# Nanobody mutations at the surface of a Muriicola DUF2147 protein

The nanobody covered a surface of strands and adjoining loops on its target, a DUF2147 domain-containing protein from Muriicola. Its long CDR3 lay across hydrophobic strand residues bordered by charged side chains, while CDR1 and CDR2 met a neighbouring run of phenylalanines.

Target sequence: MLMDLSAQSVLGLWKTIDDVTEKPKSILEIYEKDGELFAKVVEILVDGREDALCVKCKGPKKDQPIEGMIVFSGLQKIGENEYGDGTILDPESGKEYRCKIFINPENPNQLKVRGYVAFFFRTQIWRRVSS

Starting nanobody: QVQLVESGGGLVQAGGSLRLSCAASGSISRLIGMGWYRQAPGKQRELVAAIRSGGRTFYADSVKGRFTISRGNAKNTVYLQMNSLSVEDTAVYYCAAYVARSGDYVFDIGWEVYWGQGTQVTVSS

Computed backbone of the complex, before any changes:
């Protein structure tokens, strides 16, 4: 019996959901290169924001389109279906947060994305894109 | 916006006690947690104690066993009970509130930090 490795993996397409309205906001693609995870904003689903620029970003990302932008940096595997020790860029604020991501063990179609500042953190759930 | 109202500072002799309080109001439905920082003259502001909305606490090593952070029933007020005070505890103490940001068009990962005006704690020998 073959195991469905895509259902257990952080890789692939993920839909983000607004924490308050519960409406979809964007689709990201998570992929691996040389043992490091990256996430690309593939599509912004919020009407009127499709052409948004990262005006508060620093360096090469300043004023670049948010659609197509890489937002993970430096994530390393730290356990089964868990990656940490890297950062996530919030393109609206231009701020980077230390982050950890892991598959929800109770529902493998949910990715937990946890951002940190000092002692505090918050977790957002991204939902696997499926047909 | 979020407003923080601090109280309870003052002058106290070494070995004494003070209780600080901080009440948050305004747009706090998404409160992640609250904490107390302090800044002595010529020093950087440092985290002293914090409490997450889920109740887990943190203490700096310099205050463990002497300070206790707690919450009021409504979870928008925090207290710092400071016992066995020494001159090294002299500082301006600041309440901080961490509130989750919403309204992003990509994902919701950010937050805002709000600060009180500070309350002076002075410990005399």
């Amino acid at each position: 019996m073959l195991m469905d490795l895509s259902a257990q993996s952080v890789l692939g397409l993920w839909k983000t959901i607004d924490d308050v309205t519960e409406k979809p906001k964007s689709i990201l693609e998570i992929y691996e290169k040389d043992g490091e995870l990256f996430a690309k904003v593939v599509e912004i689903l919020v009407d009127g924001r499709e052409d948004a620029l990262c005006v508060k970003c620093k360096g090469p990302k300043k004023d670049q389109p948010i659609e197509g932008m890489i937002v993970f940096s430096g994530l390393q595997k730290i356990g089964e279906n868990e990656y940490g020790d890297g950062t996530i860029l919030d393109p609206e604020s231009g701020k980077e947060y230390r982050c950890k991501i892991f598959i929800n063990p109770e529902n493998p179609n949910q990715l937990k994305v946890r951002g940190y500042v000092a002692f505090f953190f918050r977790t957002q759930i991204w939902r696997r894109v499926s047909s | 916006q979020v407003q923080l109202v601090e109280s309870g500072g003052g002058l106290v002799q070494a070995g004494g006690s003070l209780r600080l309080s901080c009440a948050a109001s305004g747009s706090i439905s998404r409160l992640i947690g609250m904490g107390w920082y302090r800044q002595a003259p010529g020093k950087q502001r440092e985290l002293v104690a914090a409490i997450r909305s889920g109740g887990r606490t943190f203490y700096a090593d310099s205050v463990k066993g002497r300070f206790t952070i707690s919450r009021g029933n409504a979870k928008n007020t925090v207290y710092l009970q400071m016992n066995s005070l020494s001159v090294e505890d002299t500082a301006v103490y600041y309440c901080a509130a961490y509130v989750a940001r919403s309204g992003d068009y990509v994902f919701d990962i950010g937050w805002e930090v709000y600060w009180g005006q500070g309350t002076q704690v002075t410990v005399s020998s």

All structures were computed, and each mutation's effect was inferred from the predicted complex rather than measured. Residues are numbered sequentially along each chain, not by an antibody scheme. Each trial was built on and compared with the working design, the best variant up to that point.

## Trial 1: I32E

I32E in CDR1 left predicted affinity essentially unchanged. The binder's Ile32 had rested against target Phe120 and Arg122, whereas glutamate only grazed Arg122 and formed no salt bridge with it. The isoleucine's contacts therefore appeared to contribute little, and the starting sequence remained the working design.

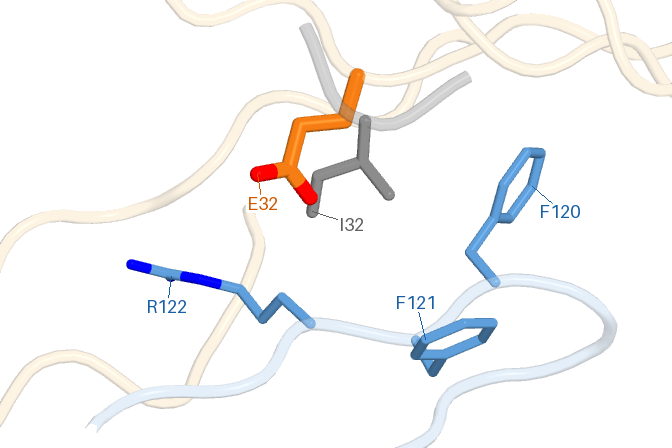
I32E beside target Phe120, Phe121 and Arg122, with the old side chain in gray, the new one in orange and target residues in blue. Dashes in these pictures mark polar contacts in a single prediction; the text counts only contacts that most of the models share.

## Trial 2: M34F

With M34F in CDR1, computed binding went up. Both methionine and phenylalanine made only marginal contact with target Phe120, and the binder's Tyr98 lost its contact with target Val117. These contacts did not explain the gain, although the ring may have altered packing within the nanobody. M34F was carried forward.

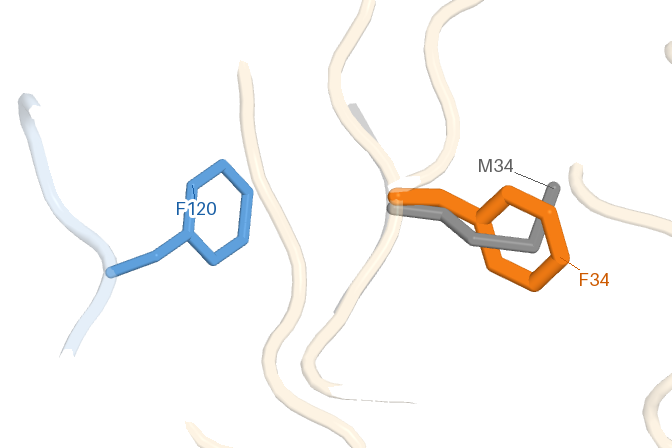
M34F shown with target Phe120.

## Trial 3: R101K

R101K in CDR3 ranked level with the working design and was not kept. Lysine preserved the backbone hydrogen bond to target Arg122 but lost arginine's salt bridge to target Asp90, suggesting that this charge pair was dispensable.

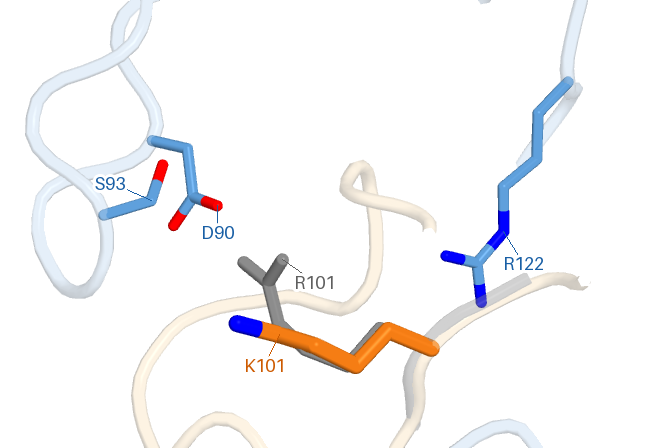
R101K with target Asp90, Ser93 and Arg122.

## Trial 4: G35E + Y98W

Predicted affinity fell with G35E + Y98W, in CDR1 and CDR3 respectively. Glu35 pressed against target Phe120, which glycine had scarcely reached, and Trp98 added target Val117 to the Phe120 contact that tyrosine had made. Elsewhere, the binder's Ile32, Ala50 and Arg56 lost contact with target Arg122, Phe120 and Phe119, respectively. Extra bulk or a carboxylate beside the aromatic patch may have disturbed the fit, but the trial did not separate the mutations. Both were dropped.

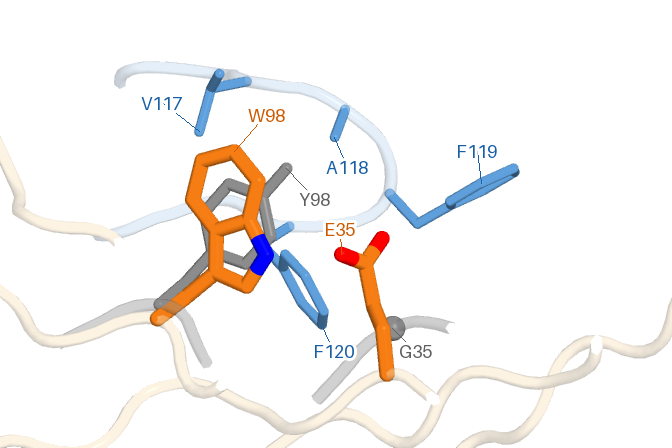
G35E + Y98W with target Val117, Ala118, Phe119 and Phe120.

## Trial 5: Y105D

The CDR3 variant Y105D was expected to be a weaker binder. Tyr105 had spread across target Val46, Arg49, Ala52, Ile66 and Glu92, all in loops. Of these, aspartate touched only Glu92, bringing like charges together, while its backbone hydrogen bond moved from Glu92 to target Lys25. Other contacts shifted too, including a new salt bridge from binder Arg30 to target Asp18. Loss of the ring's broad packing was a likely cause, perhaps compounded by repulsion, and tyrosine stayed.

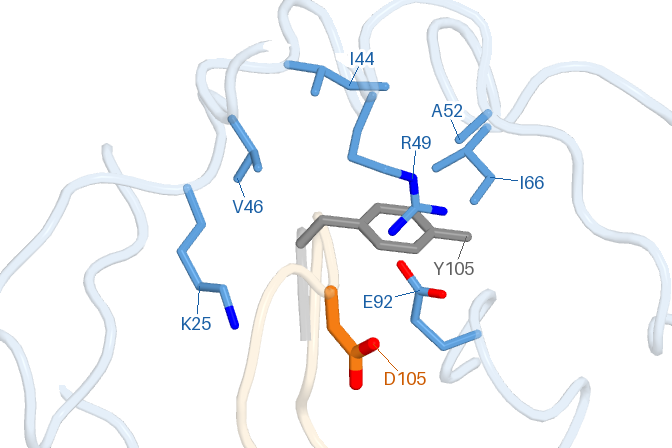
Y105D among target Lys25, Ile44, Val46, Arg49, Ala52, Ile66 and Glu92.

## Trial 6: Y105G + I109V

Y105G + I109V shortened two CDR3 side chains, and computed binding went down. Gly105 kept the backbone hydrogen bond to target Glu92 but none of the ring's packing. Val109 still met target Asp90 and Tyr97, exchanging Gly115 for Ile88. Together with Y105D, this pointed to a need for a large side chain at binder position 105, although I109V could have shared the cost. Neither mutation was retained.

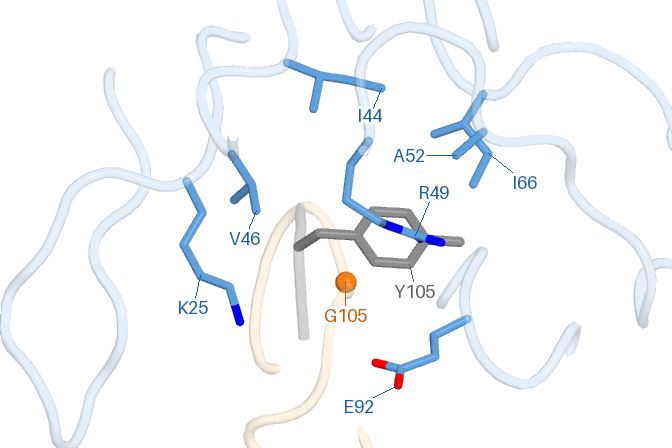
Y105G with target Lys25, Ile44, Val46, Arg49, Ala52, Ile66 and Glu92.

## Trial 7: Y98I

Predicted affinity held steady with Y98I in CDR3. Isoleucine lay against target Phe120 as tyrosine had, and the binder's Phe107 gained a contact with target Asp90. A hydrophobic side chain without a ring seemed sufficient here. The working design kept Tyr98.

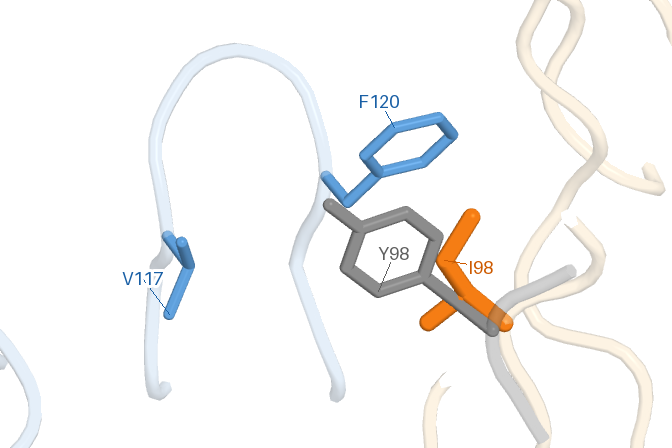
Y98I beside target Val117 and Phe120.

## Trial 8: W111I

W111I in CDR3 increased predicted affinity. Tryptophan had covered target Tyr97, Gly115, Tyr116, Val117 and Arg122. Isoleucine stayed against Val117 and Arg122, reached Phe121 and formed a backbone hydrogen bond to Tyr97.

Nearby, binder Tyr98 regained target Val117. The backbone hydrogen bond to target Lys25 passed from binder Asp104 to Gly103, while Asp104 bonded to target Glu92 and no longer sat near the like charge of target Asp90. The smaller side chain may have let CDR3 settle more comfortably against the strands. W111I joined the working design.

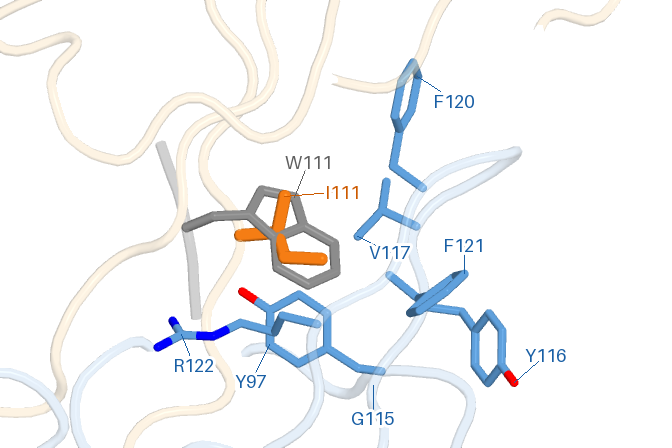
W111I with target Tyr97, Gly115, Tyr116, Val117, Phe120, Phe121 and Arg122.

## Trial 9: I32L + G35S

The CDR1 pair I32L + G35S ranked better. Ile32 had contacted target Phe120, whereas Leu32 leaned on target Arg122. Ser35 made fuller contact with Phe120 than glycine had. Serine may have filled a small gap without glutamate's bulk or charge, but neither mutation could be credited alone. Both were carried forward.

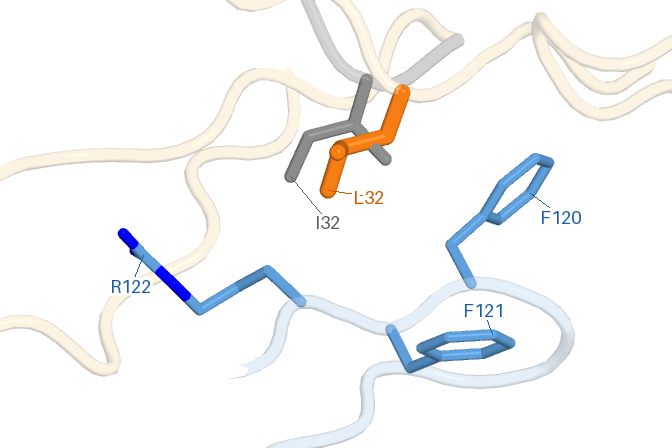
I32L beside target Phe120, Phe121 and Arg122.

## Trial 10: Y98W + R101E

Y98W + R101E in CDR3 made no appreciable difference to computed binding and was set aside. Trp98 added target Ala118 to the existing Val117 and Phe120 contacts, and Glu101 kept the backbone hydrogen bond to target Arg122 despite the charge reversal. Binder Asp104 lost its salt bridge to target Arg49, and binder Asp108 its backbone bond to Arg122. Tolerance of Trp98 here cast suspicion on G35E in trial 4, though the backgrounds differed.

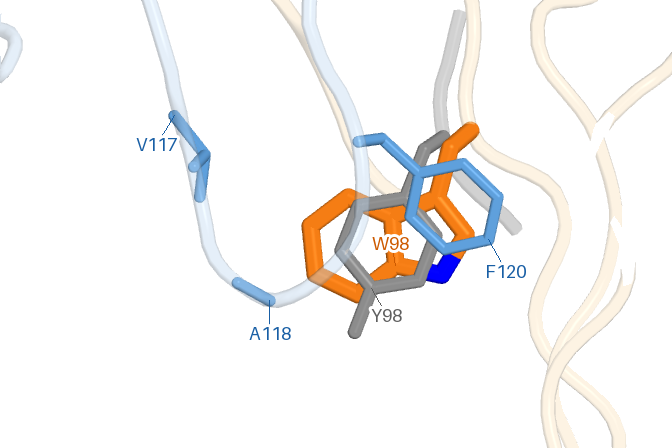
Y98W with target Val117, Ala118 and Phe120.

## Trial 11: D108R

After D108R in CDR3, predicted affinity stayed much the same. Asp108 had formed a salt bridge with target Lys25 and hydrogen bonds with Asp19, Arg122 and Gln124, but lay near the negative charges of Asp18 and Asp19. Arginine instead paired with target Asp90 and touched Glu92, keeping the backbone bond to Gln124. With partners of both signs nearby, one set of polar contacts apparently substituted for another. The mutation was not adopted.

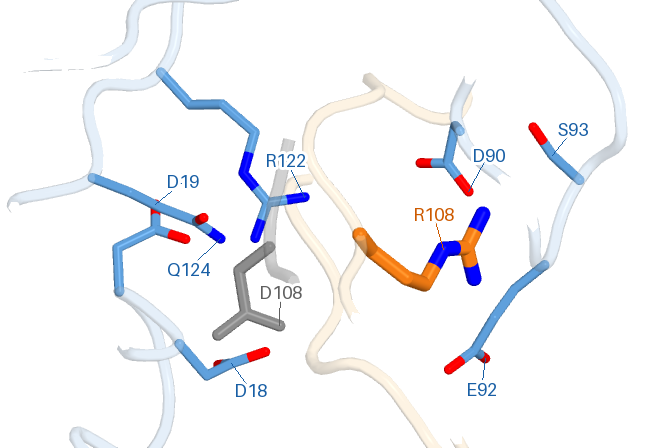
D108R among target Asp18, Asp19, Asp90, Glu92, Arg122 and Gln124.

## Trial 12: G103R + F107V

Predicted affinity decreased with G103R + F107V in CDR3. Arg103 kept the backbone hydrogen bond to target Lys25, reached Glu92 and gained a salt bridge with Asp90. The binder's Phe107 had occupied a largely hydrophobic site lined by target Thr16, Leu28, Val71, Ile88, Leu89, Asp90, Pro91 and Trp126, of which valine reached only Thr16 and Trp126. Underfilling this site was the more plausible cause, although neither mutation was tested alone. The pair was discarded.

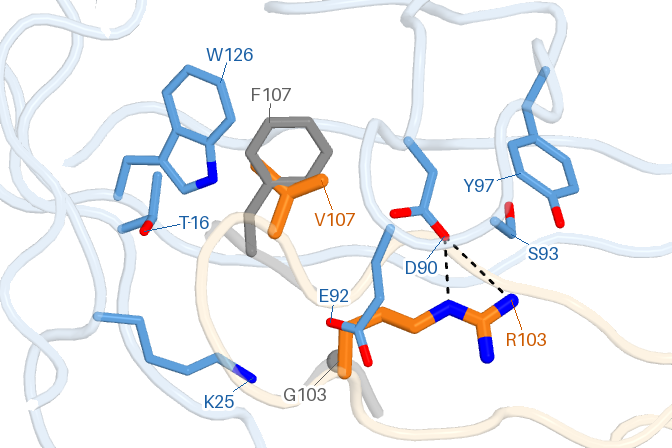
G103R + F107V with target Thr16, Lys25, Asp90, Glu92, Tyr97 and Trp126.

## Trial 13: D104Q

D104Q in CDR3 ranked on a par with the working design and was not kept. Glutamine replaced the salt bridge to target Arg49 with a hydrogen bond and preserved the backbone bond to target Glu92. Removing a negative charge beside Glu92 may have offset the lost ion pair.

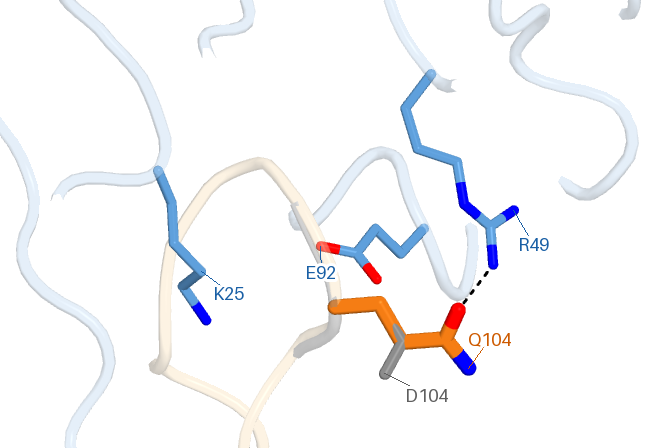
D104Q with target Lys25, Arg49 and Glu92.

## Trial 14: Y105F

The CDR3 variant Y105F was expected to bind about as well as the working design. Phenylalanine reproduced tyrosine's contacts with target Ile44, Val46, Arg49, Ala52, Ile66 and Glu92. Set against the aspartate and glycine variants, this suggested that the ring mattered and the hydroxyl added little. Tyr105 remained.

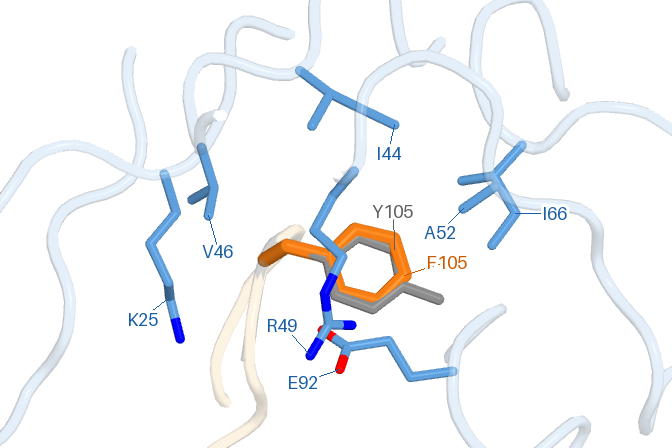
Y105F among target Lys25, Ile44, Val46, Arg49, Ala52, Ile66 and Glu92.

## Trial 15: R101Q

Computed binding hardly moved with R101Q in CDR3, which was not carried forward. Glutamine held the same backbone hydrogen bond to target Arg122 as arginine, lysine and glutamate had. This position seemed to act through its main chain, whatever the side chain's charge.

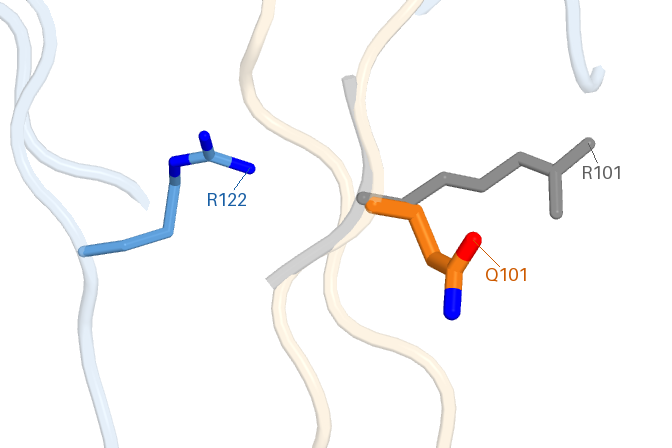
R101Q beside target Arg122.

## The final design: I32L + M34F + G35S + W111I

The best design overall was the one reached in trial 9. It ranked far better than the start, and its interface was predicted with confidence.

Final nanobody: QVQLVESGGGLVQAGGSLRLSCAASGSISRLLGFSWYRQAPGKQRELVAAIRSGGRTFYADSVKGRFTISRGNAKNTVYLQMNSLSVEDTAVYYCAAYVARSGDYVFDIGIEVYWGQGTQVTVSS

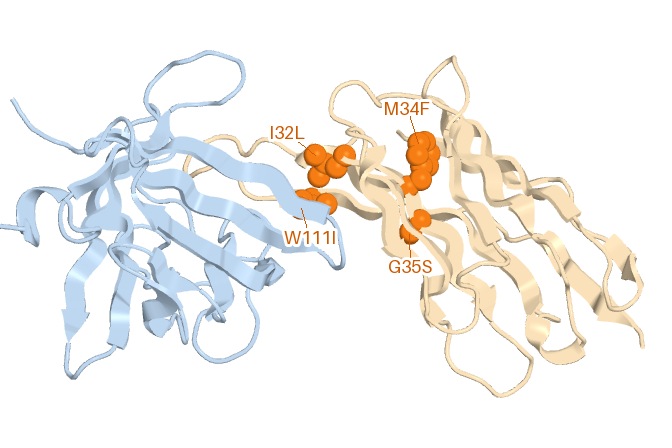
The final complex, with the target in pale blue, the binder in pale orange and side chains that differ from the start as orange spheres.

## What this target wants from a binder

The predictions favored a CDR3 with aromatic side chains at positions 105 and 107. Either tyrosine or phenylalanine served at 105, against the target loops around Val46 and Ile66. Phenylalanine at 107 filled the site around target Leu28, Ile88 and Trp126, though its importance was inferred from a paired mutation. At binder position 111, isoleucine was preferred to the bulkier tryptophan.

Around the target's Phe119 to Arg122 stretch, the favored CDR1 carried Phe34 and the combination of Leu32 with a small, neutral Ser35. The binder's Ala50, Arg52 and Phe58 also met this patch but were never varied, and position 98 accepted several hydrophobic side chains.

CDR3 backbone hydrogen bonds ran through the modelled interface, while individual charges at binder positions 101, 104 and 108 were replaceable. The predictions argued against swapping the rings at 105 and 107 for small side chains and, less certainly, against crowding target Phe120 with an acidic residue at binder position 35.